# Designing a minibinder for a bacterial nuclease

The target is a nuclease from Pseudomonadota, possibly a single domain of it. Its site combines exposed strands with neighbouring loops, and the binder is an 86-residue miniprotein.

Target sequence: MLAQGRVVGVSDGDTLTVLGSNKRNYKIRLQGIDAPETKQAHGQKCKEMLMTRAVNLTADVEAYKLDRYGRVVAKITVEGNDVALEQIKAGCGWHYSAYAKEQSANDQAAYAAAEKQARKSKRGLWRDKEPQAPWDFRKQQP

Starting binder: DEVTITARRHGDEVSVTIRRRFRDDDGRERTRTETVEVPPGDVELDADPFDPESGEPVDADVEFPPGREQSDAIFRLLDALAAVLQ

Predicted starting complex, target first:
């Protein structure tokens, strides 16, 4: 059903809104990545980077599940580029192992390699000595 | 504005409920709910903890198995989500 749509918004570095051909907005959670929260260090920069990659562009949507919060978990490709992979390459997200098990073997390998290279090159959030993971940041919120 | 997805198992069927709580233009709290009956095997549920003997709905992720991404059940789930979000 959601095979292609226009990206009409970005909520943070791993969540966007796609307008489907049925004229409905769907909240898309990018598969395989956990990005800094908007109020977390690097969160606003990583949100803006995803906006630049995707907003107002046509996305190919490969949906894998509907999560308990009403988000469609999907791989999003814009102009032939996997946007989650590009976020990881830029140091704008973790290839968090709890999310990795849902991915194809090829995507798991690509995302793991991208995170490793981003860490080595100290890109984006990896410039911080001890960057706080978003799952740890969320546990500290009231 | 809050969307939740719950599921319960009843025999061989899975009942998936999509619920939205929001405030309307008058400031009143509203609830929209859609329930979809899904044949076994058309989706997989990820709910932890899960009690198969309980009739109680539990929060769940609804996974689309490979090869069933275009099934009628998944189209009905996405249509139900869209209806709740209207």
């Amino acid at each position: 059903m959601l095979a292609q749509g226009r990206v009409v918004g970005v909520s943070d570095g791993d969540t966007l809104t796609v307008l489907g051909s049925n004229k409905r907005n769907y909240k898309i959670r990018l598969q395989g990545i956990d990005a800094p929260e908007t109020k977390q260090a690097h969160g606003q920069k990583c949100k803006e980077m995803l906006m630049t990659r995707a907003v107002n562009l046509t996305a190919d949507v490969e949906a894998y599940k509907l999560d308990r919060y009403g988000r469609v978990v999907a791989k999003i490709t814009v102009e032939g580029n996997d946007v989650a992979l590009e976020q990881i390459k830029a140091g704008c997200g973790w290839h968090y192992s709890a999310y990795a098990k849902e991915q194809s073997a090829n995507d798991q390998a690509a995302y793991a390699a991208a995170e490793k290279q981003a860490r080595k090159s100290k890109r984006g959030l990896w410039r911080d000595k001890e960057p706080q993971a978003p799952w740890d940041f969320r546990k500290q919120q009231p | 504005d809050e969307v939740t997805i719950t599921a319960r198992r009843h025999g061989d069927e899975v009942s998936v409920t999509i619920r939205r709580r929001f405030r309307d233009d008058d400031g009143r709290e509203r609830t929209r709910t859609e329930t979809v009956e899904v044949p076994p095997g058309d989706v997989e549920l990820d709910a932890d903890p899960f009690d198969p003997e309980s009739g109680e709905p539990v929060d769940a992720d609804v996974e689309f198995p490979p090869g069933r991404e275009q099934s009628d059940a998944i189209f009905r789930l996405l249509d139900a989500l869209a209806a709740v979000l209207q």

The site includes target R24 to Y26, A63 to V72, M1 and E102. All structures and binding outcomes here come from computation, not experiment. Every change is in the binder, and each mutant is built from and compared with the reference, the best design so far.

## The helix, strand 5 and the loop between them

Problem: Does D79E, in the helix, compromise predicted binding?

Solution: No, it improves it. D79 has no steady contact, whereas the longer glutamate just reaches target N22, a thin explanation for the gain. D79E joins the reference.

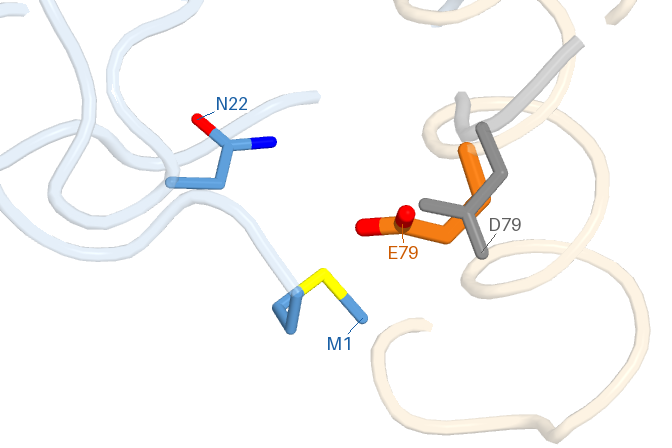
D79E near target M1 and N22, with the old side chain gray, the new one orange and target residues blue. These views use one predicted model apiece and draw its polar contacts as dashes; only those that persist from model to model count as bonds in the text.

Problem: Is the predicted effect of D59L, L78V and A82L enhancing, neutral or detrimental?

Solution: Detrimental. On strand 5, L59 presses more closely against target R68 but gives up a complementary charge. In the helix, V78 trades several light contacts for packing on target Y26, while L82 meets target R24 and Y26 as alanine does. No single change can be blamed.

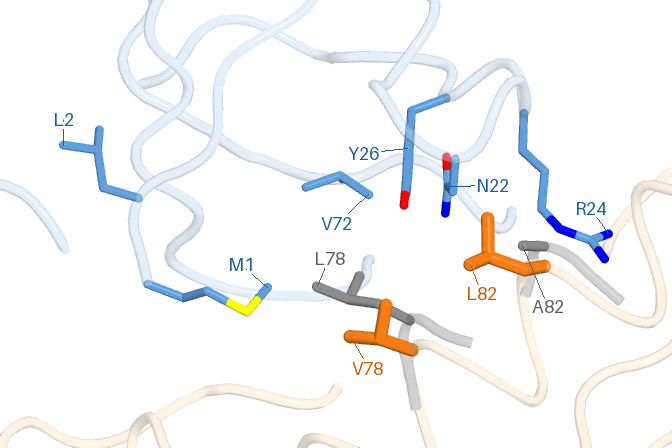
A82L and L78V near target R24, Y26 and V72.

Problem: Does V62W represent an improvement in modelled binding?

Solution: No, a large regression. On strand 5, V62 forms a backbone hydrogen bond with target L66, and the mutant has no reliable docked position. Tryptophan is probably too bulky for this strand pairing.

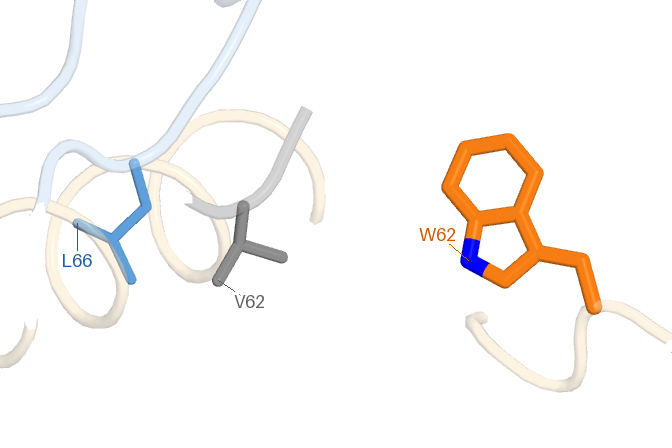
V62W overlaid on the reference pose beside target L66.

Problem: How would F75A, in the helix, change the predicted interaction?

Solution: It likely wouldn't, so the reference stands. F75 only grazes target M1, and alanine gives up that apparently dispensable contact.

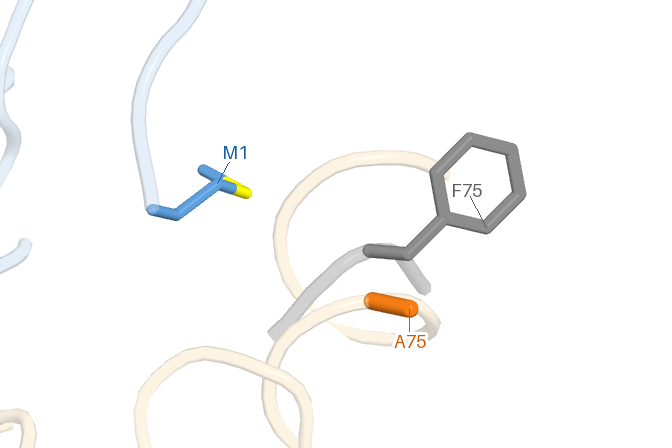
F75A beside target M1.

Problem: Suppose A60R enters strand 5. What happens to predicted binding?

Solution: It weakens sharply. Both residues merely brush target L66, D67 and R68, while binder D46 swaps its backbone hydrogen bond to R68 for a salt bridge. A large positive side chain may be unwelcome near R68, though the contacts leave the size of the loss unexplained.

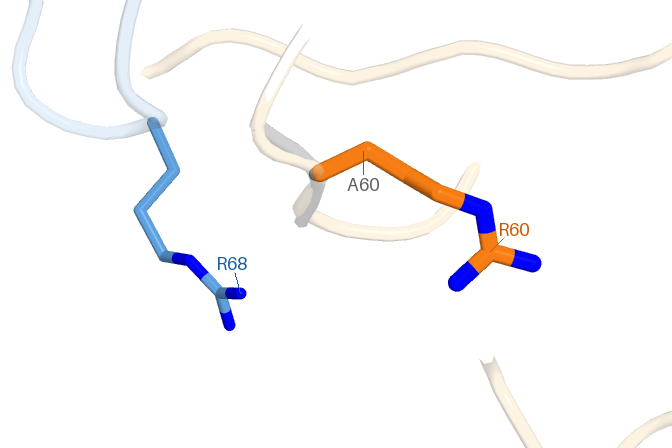
A60R beside target R68.

Problem: Does the loop change E69R compromise predicted binding?

Solution: No, it roughly matches the reference and is not kept. Glutamate skims target M1, whereas arginine lies against target Y64. Binder E63 also stops sitting close to the like-charged target E102, without evident benefit.

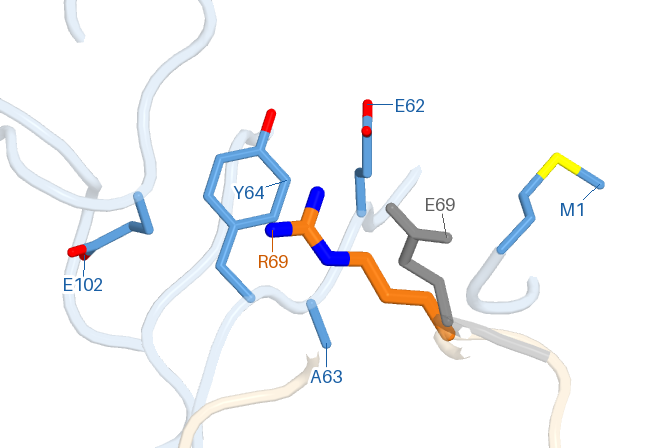
E69R near target M1, Y64 and E102.

## The strands facing target Y64 to G70

Problem: Is I5D, on strand 1, predicted to be enhancing, neutral or detrimental?

Solution: Strongly detrimental. I5 rests against target L66, R68 and G70 and shares a backbone hydrogen bond with R68. With aspartate, no trustworthy placement emerges, plausibly because burying a charge against leucine is costly.

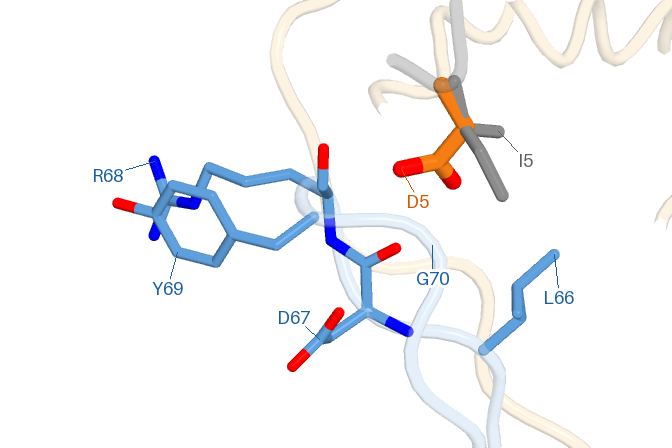
I5D beside target L66 to G70.

Problem: Do F64V, F75W and Q86Y together improve modelled binding?

Solution: No, they set it far back. On strand 5, F64 lies across target A63 to L66, but valine keeps only the backbone bond to target Y64. W75 gains packing on target M1 to A3, and the terminal Y86 on target R24. The lost ring at 64 is the likeliest cause, although it is not tested alone.

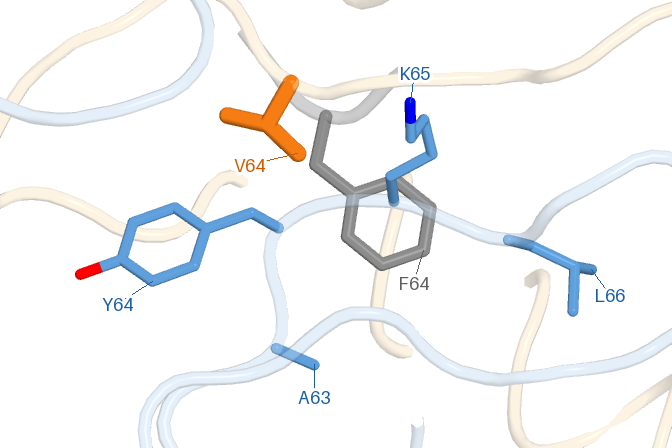
F64V beside target A63 to L66.

Problem: How would D61Y, E63G and E69R change the predicted interaction?

Solution: They would weaken it greatly, and the binder shifts. On strand 5, Y61 loses aspartate's salt bridges to target K65 and R68, while G63 loses packing on K65. R69 gains a salt bridge to target E62. Since E69R alone is neutral, suspicion falls on the lost charges and on glycine, which tends to loosen strands.

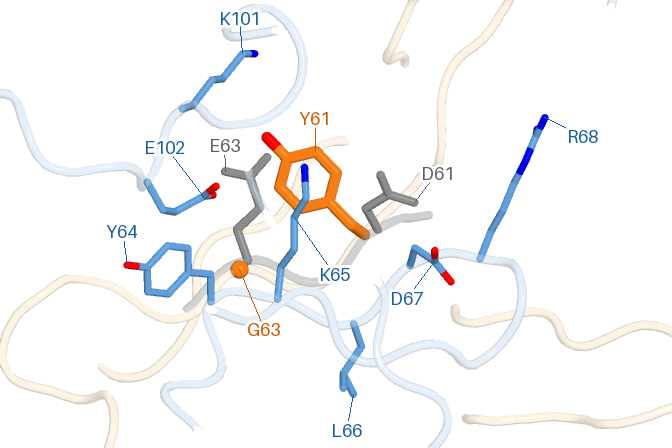
D61Y and E63G near target K65, D67, R68 and E102.

Problem: Suppose I5N, E63F and E69Q arrive together. What happens to predicted binding?

Solution: It weakens. N5 keeps much of isoleucine's packing and adds hydrogen bonds to the backbone of target D67 and G70. F63 replaces the repulsion from target E102 with packing, and Q69 brushes target E62 to Y64. A polar residue at 5 may be costly, but the changes cannot be separated.

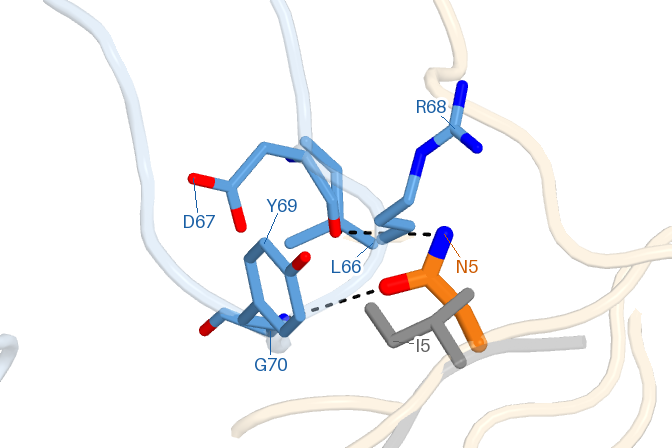
I5N beside target L66 to G70.

Problem: Does I5V compromise predicted binding?

Solution: No, it is an improvement. Valine keeps the backbone bond to target R68 and packs against L66, D67 and R68, leaving G70. Binder I18 and L81 now also settle against target L66, suggesting that a smaller hydrophobic residue lets its neighbours close in. I5V joins the reference.

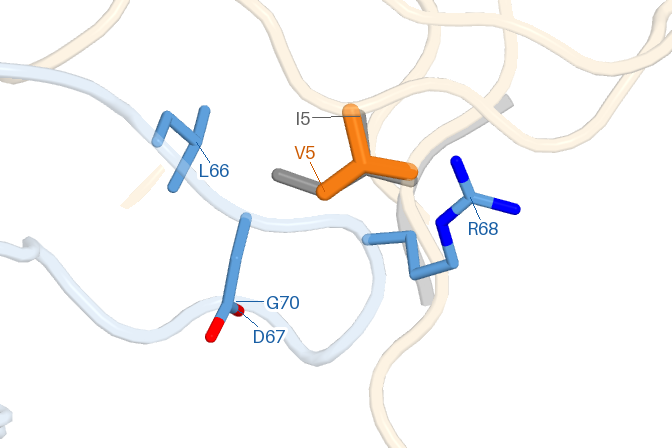
I5V beside target L66, D67, R68 and G70.

## The helix face and the adjoining strand

Problem: On this reference, is the predicted effect of F75A enhancing, neutral or detrimental?

Solution: Neutral again, and it is not kept. F75 now sits against target M1, yet losing that contact makes little difference.

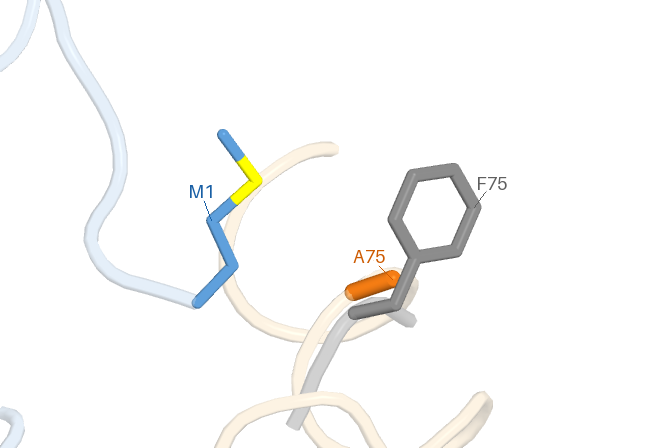
F75A next to target M1.

Problem: Do E63T, A82G and L85N represent an improvement in modelled binding?

Solution: Yes, and all three are carried forward. T63 suits a strand and removes a negative charge near target E102, though it packs less on target K65. G82 eases away from target R24 and Y26. Where L85 only grazes target N25, asparagine hydrogen-bonds to its backbone. The credit belongs to the set.

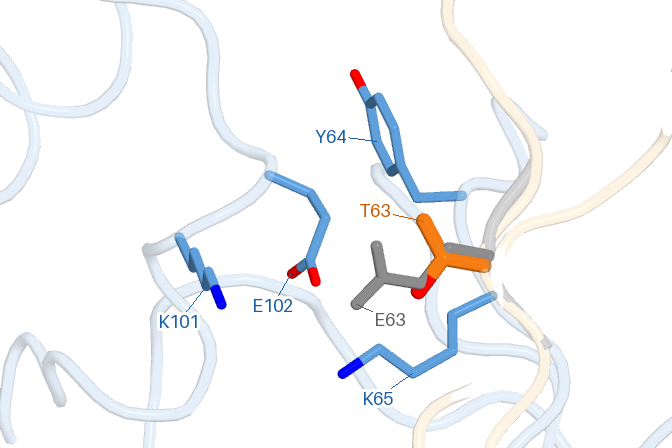
E63T near target Y64, K65 and E102.

Problem: How would D61E, E79L and A83L change the predicted interaction?

Solution: They would weaken it severely. E61 forms a salt bridge with target K65 but loses aspartate's salt bridge and hydrogen bond to target R68. In the helix, L79 drops light contacts with target N22, R24 and Y26, while L83 gains packing on Y26. Binder F64 also loses target K65 and L66. Aspartate's exact reach may matter, though this mutant cannot isolate it.

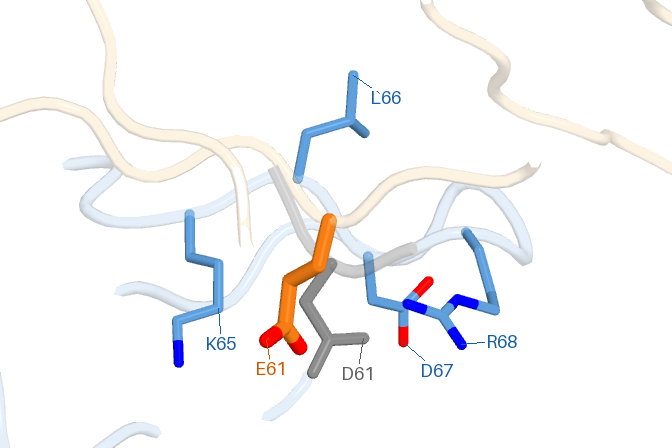
D61E beside target K65 to R68.

Problem: Suppose L81F enters the helix. What happens to predicted binding?

Solution: It drops steeply. Phenylalanine keeps leucine's contacts with target Y26, L66 and G70 and adds V72. However, binder V3 loses target Y69, F64 loses target L66, and N85 loses its bond to target N25. The larger ring seems to wedge the surfaces apart.

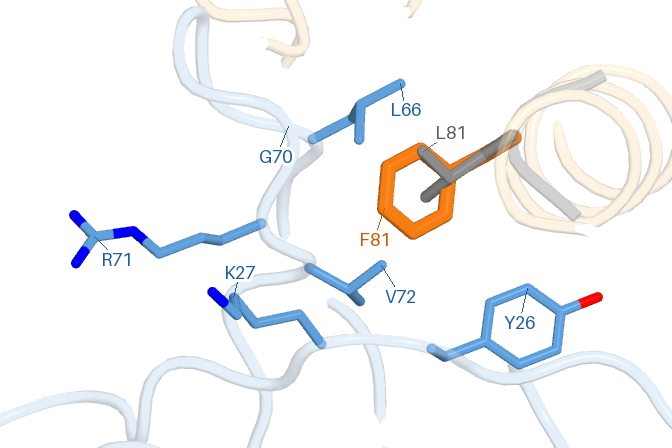
L81F among target Y26, L66, G70 and V72.

Problem: Do L78M, E79Y and G82L compromise predicted binding?

Solution: Yes, badly. M78 packs against target M1, Y26 and V72 in place of a backbone hydrogen bond to Y26, and Y79 makes no lasting contact. L82 presses on target R24 and Y26, while binder L81 loses Y26 and N85 loses its bond to target N25. Added bulk may displace the helix, though the culprit is uncertain.

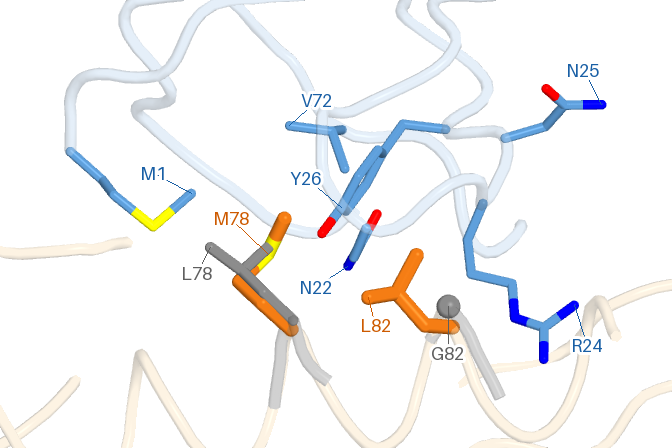
L78M and G82L near target M1, R24, Y26 and V72.

Problem: Is V62I predicted to be enhancing, neutral or detrimental?

Solution: Neutral, so valine stays. Isoleucine preserves the backbone bond to target L66 and, unlike tryptophan, closely resembles valine.

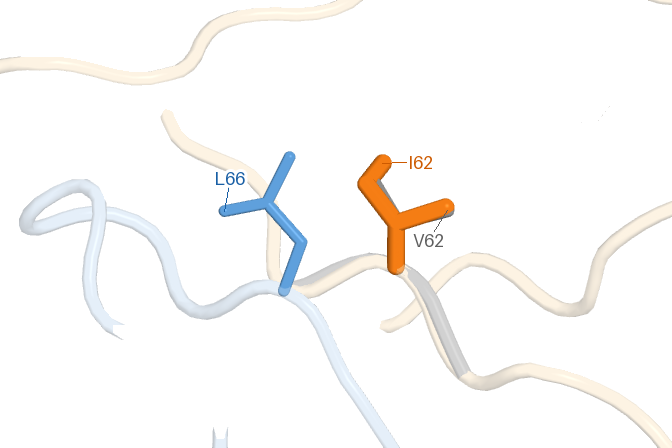
V62I beside target L66.

## What this target wants

The best design carries I5V, E63T, D79E, A82G and L85N. Its modelled interface is confident, and its predicted binding is far better than the starting binder's.

Final binder: DEVTVTARRHGDEVSVTIRRRFRDDDGRERTRTETVEVPPGDVELDADPFDPESGEPVDADVTFPPGREQSDAIFRLLEALGAVNQ

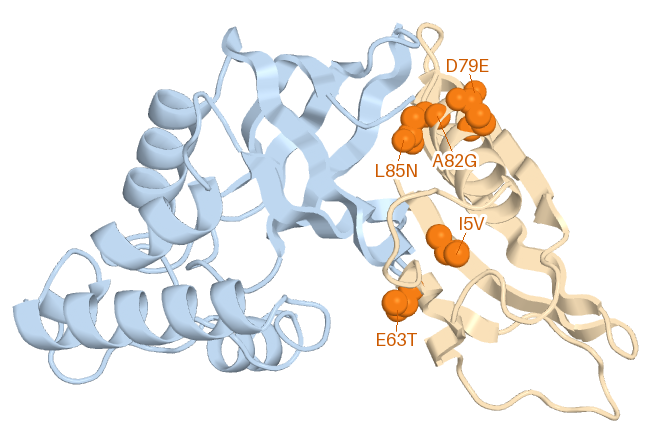
The final complex, with the target pale blue, the binder pale orange and the changed side chains as orange spheres.

The predictions favor a binder that pairs its backbone with target Y64, L66 and R68 through positions 64, 62 and 5. Position 5 prefers a small hydrophobic residue, valine over isoleucine, while 62 accepts either. Leucine at 81 and, less certainly, phenylalanine at 64 complete the packing around target L66.

Target R68 is met by aspartates at 46, 48, 59 and 61, and both mutants that replace D61 fare poorly, albeit with other changes present. Glutamate is favored over aspartate at 79. Threonine at 63, glycine at 82 and asparagine at 85 are favored as a group, whereas positions 69 and 75 tolerate the single changes tried.

The predictions argue against aspartate at 5, arginine at 60, tryptophan at 62, phenylalanine at 81 and possibly leucine at 82. On this surface, extra contacts from a larger side chain often come with losses for its neighbours.